# A minibinder against an archaeal archease

The starting design was a helical minibinder of 63 residues, and its target was an archease domain-containing protein from a Nitrososphaerota archaeon.

Target sequence: MELPYRYIDDISVADAAIEVNSDTLEGIFIDSGKALTNTMVDDLKSIRTDIEYSFKVESREIDLLLYEFLEKLVIEKDANQMLFSEFEVKINQTENNSIISVIAHGEHIDYNRHELCADVKAVTLHKFNLTKEKENWKAEMILDI

Starting design: SSLEVRLDVLFRMLEEAAGDERRRAAYEAFILFVFARMAGEGYDPERIAELYERYLRIRRASR

Here is the predicted structure of the unmutated complex.
Amino acid sequence: MELPYRYIDDISVADAAIEVNSDTLEGIFIDSGKALTNTMVDDLKSIRTDIEYSFKVESREIDLLLYEFLEKLVIEKDANQMLFSEFEVKINQTENNSIISVIAHGEHIDYNRHELCADVKAVTLHKFNLTKEKENWKAEMILDI
Amino acid sequence: SSLEVRLDVLFRMLEEAAGDERRRAAYEAFILFVFARMAGEGYDPERIAELYERYLRIRRASR
């Protein structure tokens, strides 16, 4: 006998839940950026690295630093039709602040070469988490697709 | 709200794109799209107006 009901809003197909692990903080940013792009394109290697986009993010909270980094990539995709597959990341931390400098490498979306998958509408703050356990960093995020 | 957070990021991106007319135009178009979404979702008109005034100040200051 089936249950009398289920949560209809338990629609994991409308969200992409991602866990990223790295032994460096820079690796978390790099691999999260790649994971974001790979949510939207089946083969990350299909994205040529012909165009650079340089930016900085500054925050007192390291998890919000990661959030804004990812959100800028989503905005760039929507505003300028760009996808990025490679990242150079430098993180400068002081006692009260962190600044990340990024060079993102990618190209304009090519509807003939890129096998597009889910469209990421936004990075959500719901259950967004960046923690360090012993020698490893872990990021958890939910993408609105 | 998620649309307000997105506007905050877009405002910073617009400031950072000073001197880059192509990027600024793309960000401004997206900002206006987000305002249209907020209006369509029934956001408080006074809040929308407040954010729009902030957008206009940023646009003027960072040209």

The design laid its first two helices against the helical stretch of the target that runs from Y67 to N80. On binder helix 1, V5 rested on the target's Y67, while V9, L10 and M13 gathered around the target's I75. Binder R6 formed salt bridges to the target's E71 and D78, and binder R12 and E16 paired with the target's E68 and K72, respectively. On binder helix 2, R23, A26, Y27 and F30 covered the target's Y53, I75, E76, D78 and A79.

All complexes here were modeled, so the binding outcomes are predictions rather than measurements. Each mutant was made from the best design so far, called the template, and compared with it. Its changes, always to binder residues, were carried forward only if it became the new template.

## Helix 2 and the patch around target A79

The first mutant combined V9P, A26E and F30M. V9 had sat among the target's E68, E71, K72 and I75, A26 on its A79, and F30 on its I75 and D78. Predicted binding was greatly reduced, and the model found no reliable placement. Proline may have disrupted helix 1, and glutamate may have been unwelcome near the target's acidic E76 and D78.

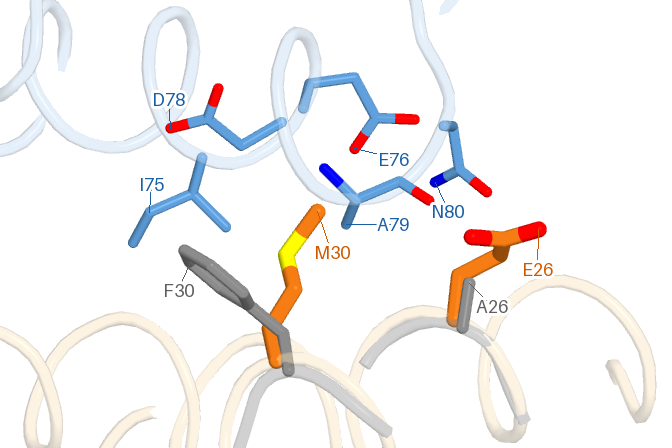
A26E and F30M overlaid on the template's pose near target I75, D78 and A79, with old side chains gray, new ones orange and target residues blue. Throughout, dashed lines are the polar contacts of just the one model drawn; the text counts only contacts that most of the models share.

A26P and F30V revisited the two helix 2 residues that lay against the target's I75, D78 and A79. The result was a large predicted gain, and this mutant became the template. P26 touched the target's A79 and N80, and V30 its D78 and A79. Binder Y27 added packing against the target's E76, while binder R23 let go of Y53 and E76. Two compact side chains may have seated helix 2 more snugly, though neither change was tested alone.

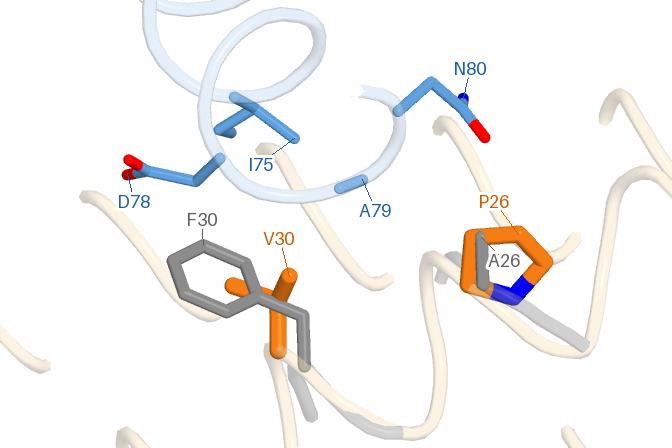
F30V and A26P beside target I75, D78, A79 and N80.

Next came P26V and V30I, where proline had met the target's A79 and N80 and valine its D78 and A79. The pair was expected to reduce affinity sharply. With no dependable complex to inspect, one could only infer that this patch was sensitive to side-chain shape, since both replacements were still nonpolar.

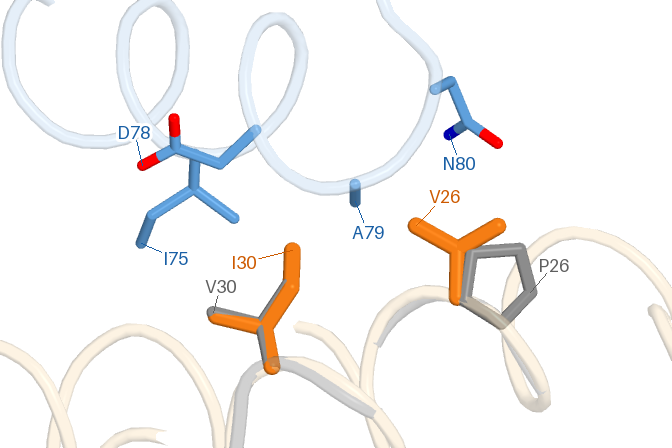
P26V and V30I overlaid on the template's pose near target D78, A79 and N80.

## Both helices around target I75

V5W, V9K and Y27F were made together. V5 had contacted the target's Y67, and V9 its E71, K72 and I75. Y27 had lain across the target's I75, E76 and A79, with a hydrogen bond to E76. A large predicted loss followed, and the binder had no clear position. Added bulk at position 5, a charge beside the target's I75 and the missing tyrosine hydroxyl were all possible causes.

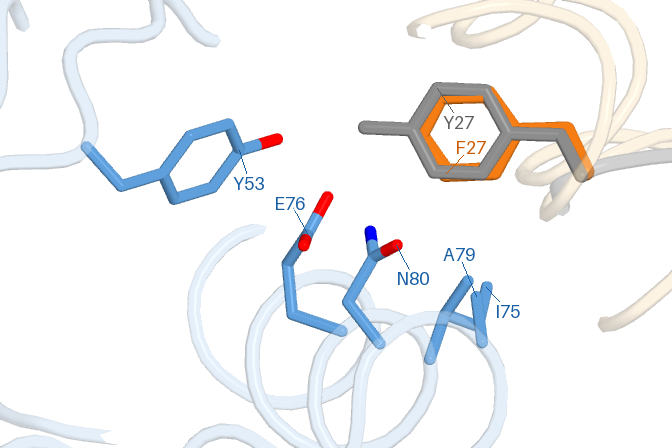
Y27F overlaid on the template's pose near target I75, E76 and A79.

R12F, E16K and Y27D replaced the residues that paired with the target's E68, K72 and E76, respectively. Together they were predicted to be very harmful, and the model could not settle on a complex. Charge offered a likely explanation: in the template's arrangement, K16 would have faced the target's K72 and D27 its E76, while F12 could not form a salt bridge.

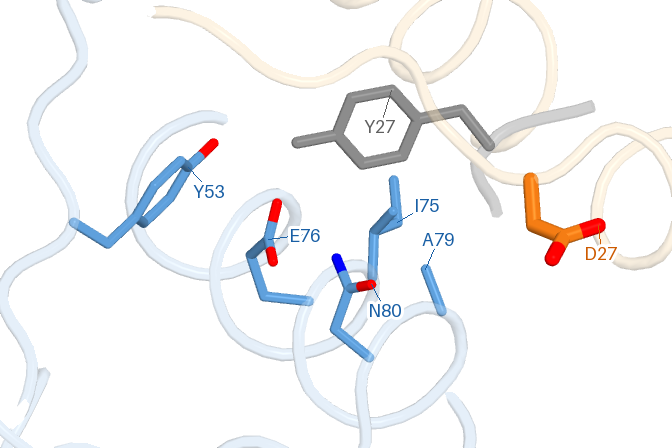
Y27D overlaid on the template's pose near target I75, E76 and A79.

Another mutant paired V9L with Y27K. Both old residues had touched the target's I75, with V9 also on E71 and K72, and Y27 on E76 and A79. Predicted binding fell steeply, leaving no trustworthy pose. Lysine could in principle pair with the target's E76, but it was probably a poor substitute for a ring covering I75 and A79.

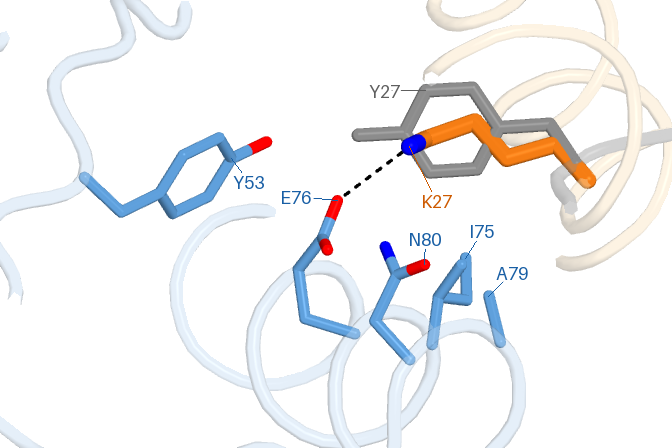
Y27K with target Y53, I75, E76, A79 and N80.

V9I, P26T and Y27F altered the residues on the target's E71–I75 surface, on its A79 and N80, and at the hydrogen bond to its E76. This combination was expected to reduce affinity greatly. I9 additionally reached the target's E68, but T26 lost N80 and F27 lost E76. Binder R23 returned to the target's Y53 and E76, suggesting that helix 2 had slipped back toward its starting arrangement.

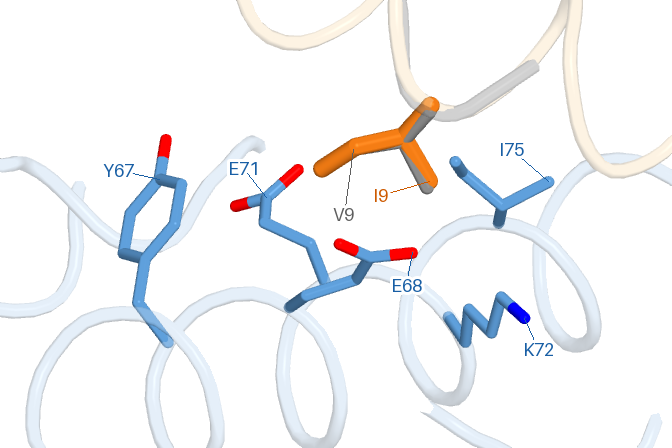
V9I among target Y67, E68, E71, K72 and I75.

In the mutant with L10K and V30I, the old leucine had touched the target's I75 and the old valine its D78 and A79. Predicted binding was reduced. The binder adopted a different pose, with K10 forming a salt bridge to the target's E71 and I30 lying on E68 and E71. Swapping a hydrophobic partner of I75 for a charge may have encouraged the move.

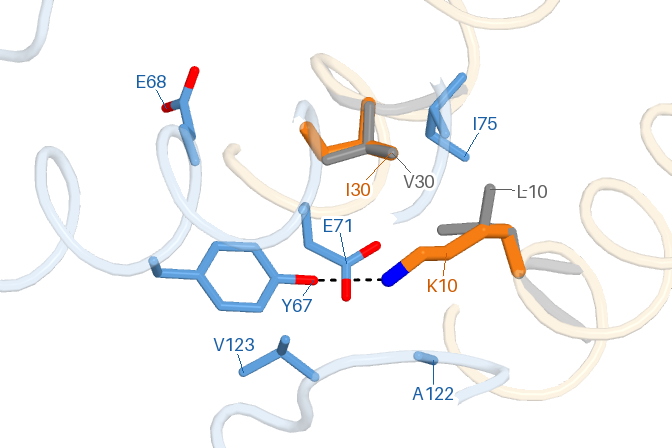
V30I and L10K near target E68, E71 and I75, with the old binder overlaid on the new pose.

V9T, R12E and V30A changed the valine beside the target's I75, the arginine paired with its E68, and the valine on its D78 and A79. They gave a large predicted loss. T9 kept the old contacts, and E12 paired with the target's K72 but sat close to the like-charged E68. A30 made no lasting contact, and binder Y27 stopped packing on E76. Repulsion and thinner packing probably both contributed.

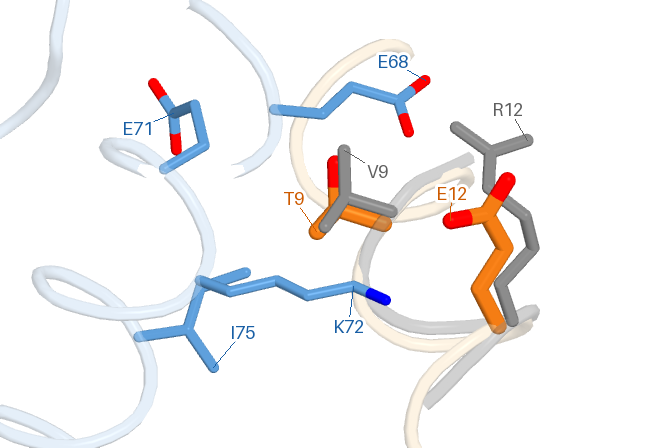
V9T and R12E facing target E68, E71, K72 and I75.

## Helix 1 near target Y67 and E71

R6K, V9L and E28M were introduced together. R6 had bridged to the target's E71 and D78, touched I75 and hydrogen-bonded to the K121 backbone. V9 had touched the target's E71, K72 and I75, while E28 had no regular partner. The set was expected to enhance affinity and became the template.

K6 kept the target's E71 and K121, and L9 extended its packing to E68. M28 stayed off the target. Binder S2 gained a hydrogen bond to the target's L125 backbone, although the E16 salt bridge and the contact between P26 and the target's N80 were lost. Helix 1 may have fitted better, but no single change could be credited. The result also pointed to Y27K as the likelier problem in the earlier V9L mutant.

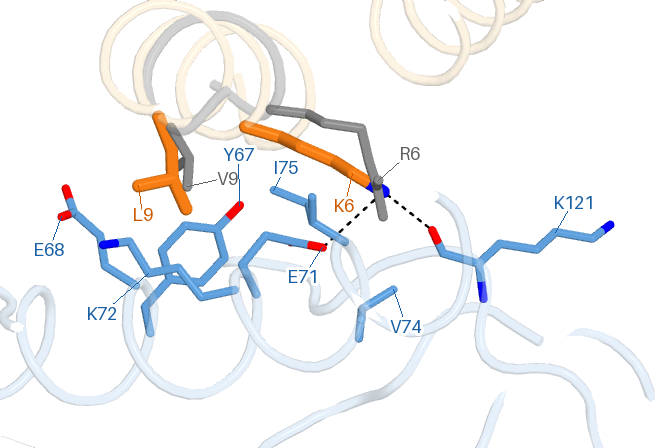
R6K and V9L beside target E68, E71, K72, I75 and K121.

V5A and K6R followed, at a valine touching the target's Y67 and L125 and a lysine bound to its E71 and K121. They were predicted to be harmful. A5 only grazed Y67, and R6 regained the salt bridge to D78. Binder S2 lost the target's L125 and binder L9 lost E68, so the extra salt bridge apparently did not compensate for looser contact along helix 1.

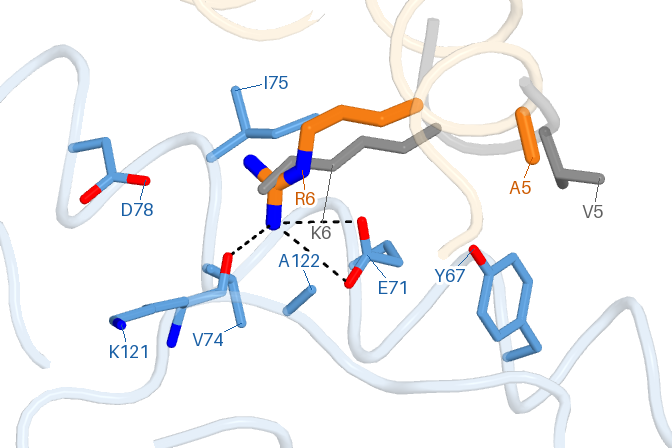
K6R and V5A near target Y67, E71, D78 and K121.

K6R was then paired with R60E. K6 had held the target's E71 and K121, whereas R60, on helix 3, had no consistent target contact. Predicted binding was again reduced. R6 kept both partners, but binder S2 and V5 lost the target's L125, and L9 lost E68. The similar pattern in both K6R mutants suggested that lysine suited this template better than arginine.

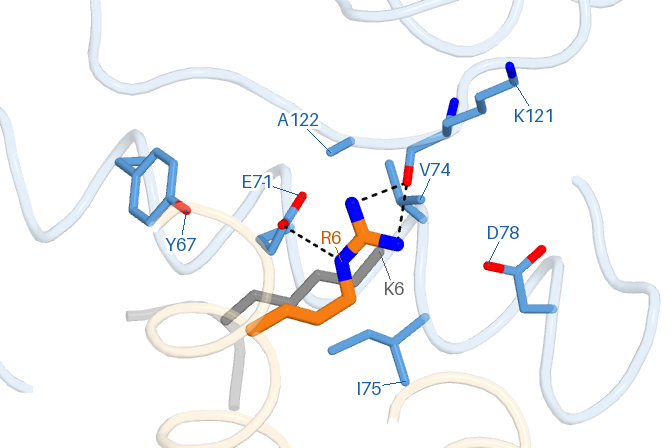
K6R among target E71, I75, D78 and K121.

## The target's L125 loop and the interface rim

S2A and M13F replaced the serine bonded to the target's L125 backbone and the methionine on its K72 and I75. The outcome was a large predicted loss. A2 touched the target's T124 instead, and F13 kept the methionine's partners. However, binder L9 came off K72 and I75, and binder K6 switched from E71 to D78. The rigid ring may have displaced helix 1 just as the serine's anchor was removed.

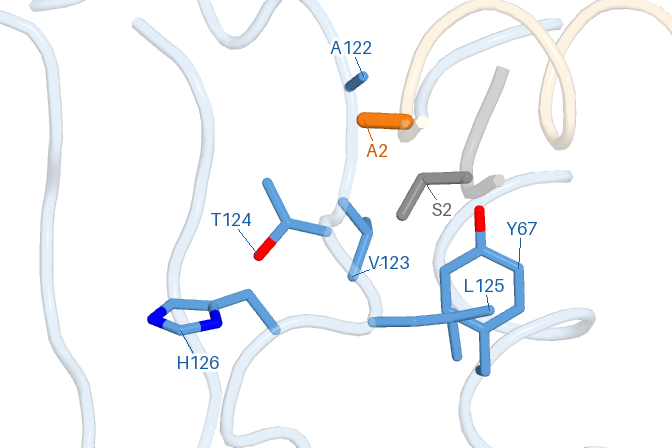
S2A beside target T124, L125 and H126.

S2K and P26I altered the same serine at the target's L125 and the proline on its A79. Predicted affinity dropped far below the template's, and no convincing pose emerged. The cause was unclear, although isoleucine, like the valine and threonine tried at position 26, branches near the backbone and may have fitted poorly.

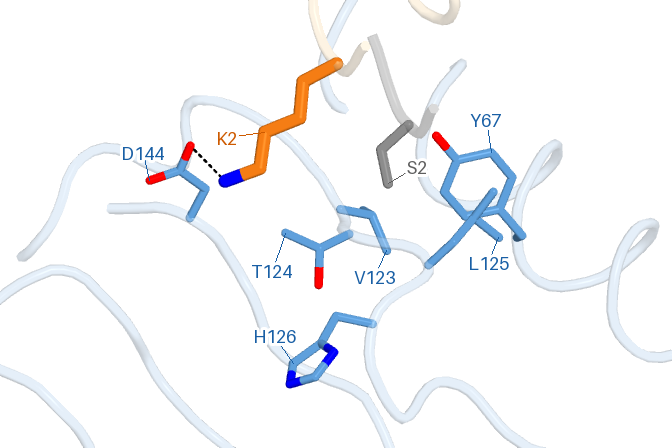
S2K near target Y67, T124, L125 and D144.

S2Q came with E16Y, changing the serine bonded to the target's L125 and a glutamate that by now only brushed its K72. The pair was predicted to be strongly harmful. Yet Q2 hydrogen-bonded to the target's Y67 and the backbones of V123 and L125, and packed on T124 and L125. Y16 found no steady partner. Binder V5 lost L125, and binder R37 lost a salt bridge to the target's D144, but the contacts did not readily explain so large an effect.

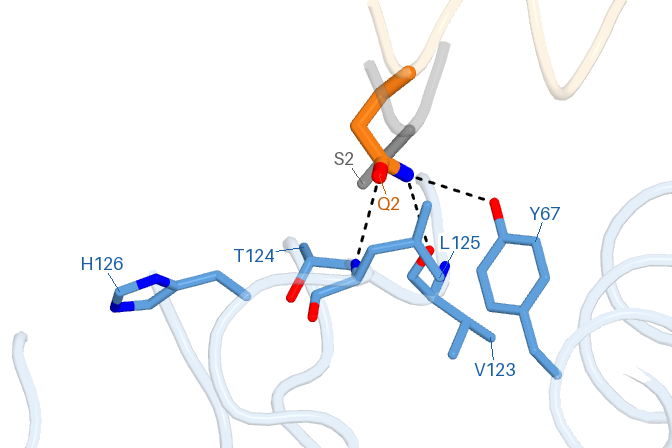
S2Q against target Y67, V123, T124 and L125.

R12K and R37K exchanged the arginines paired with the target's E68 and D144, respectively. Although both changes preserved charge, they were expected to reduce affinity. K37 kept its salt bridge, whereas K12 hardly reached E68, and binder V5 lost the target's L125. Arginine's longer reach may have mattered at position 12.

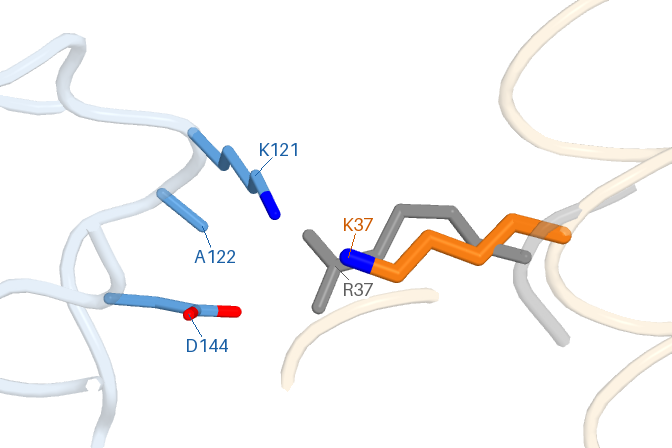
R37K with target K121, A122 and D144.

## The length of helix 1

L9R and M13I changed two residues that had covered the target's K72 and I75, with L9 also on E68 and E71. Predicted binding was much reduced. The pose shifted, leaving R9 with only a salt bridge to E68 and I13 at the edge of contact. Binder S2 and V5 lost the target's L125, and K6 lost its bridge to E71. The new charge pair apparently could not replace hydrophobic packing on I75.

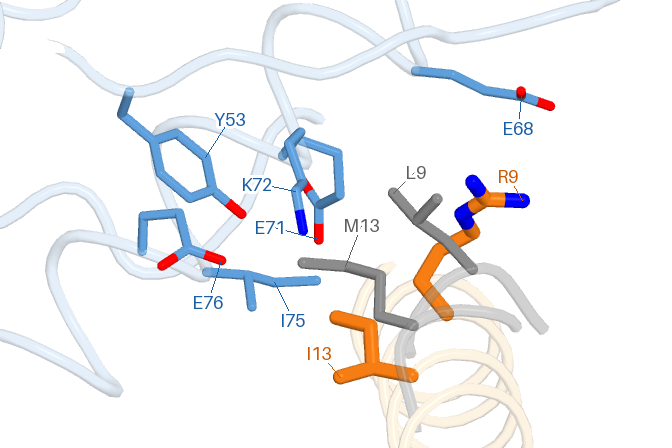
L9R and M13I near target E68, E71, K72 and I75.

L3F and V5A changed a leucine with no stable target contact and the valine on the target's Y67 and L125. Predicted binding was improved, and both changes were kept. F3 stayed off the target, A5 packed on Y67, and the backbone of binder K6 gained a hydrogen bond to Y67. Alanine may have let the helix approach more closely, though an indirect effect of F3 was also possible. Its presence here suggested that K6R had been the main liability in the earlier V5A mutant.

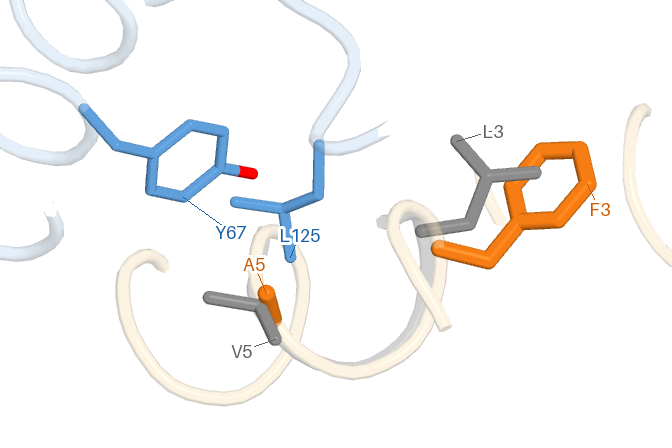
V5A and L3F with target Y67 and L125.

## The overall interface

The L3F and V5A mutant was the best design overall, with a confidently modeled interface and a large predicted gain over the start. It carried L3F, V5A, R6K, V9L, A26P, E28M and F30V.

Final design: SSFEAKLDLLFRMLEEAAGDERRRAPYMAVILFVFARMAGEGYDPERIAELYERYLRIRRASR

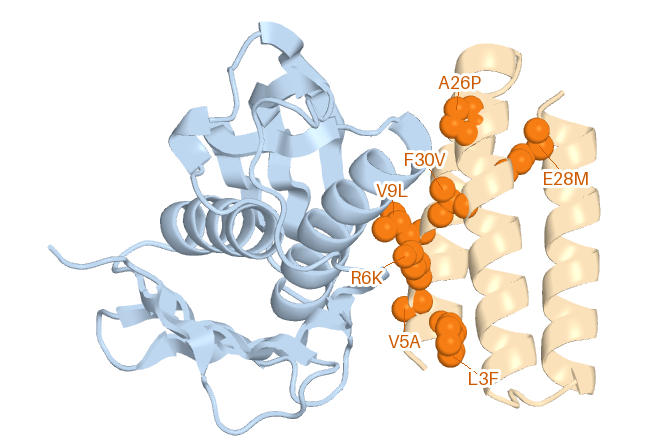
The final complex, with the target pale blue, the binder pale orange and side chains that differ from the start shown as orange spheres.

The predictions favored a hydrophobic cluster around the target's I75, built from binder L9, L10, M13 and Y27, with the tyrosine also hydrogen-bonding to E76. They favored compact P26 and V30 over the target's A79, and a small nonpolar residue at position 5 against its Y67. Around this core, the preferred polar residues were S2 at the target's L125 backbone, K6 at E71 and the K121 backbone, R12 at E68 and R37 at D144.

Most changes were tested in combination, so these preferences were inferences. On that basis, the predictions argued against charges at binder positions 9 and 10, an acid facing the target's E68 or E76, and replacing S2, M13, P26, Y27 or V30. They favored keeping the packing on the target's I75 and A79 over trading it for new salt bridges.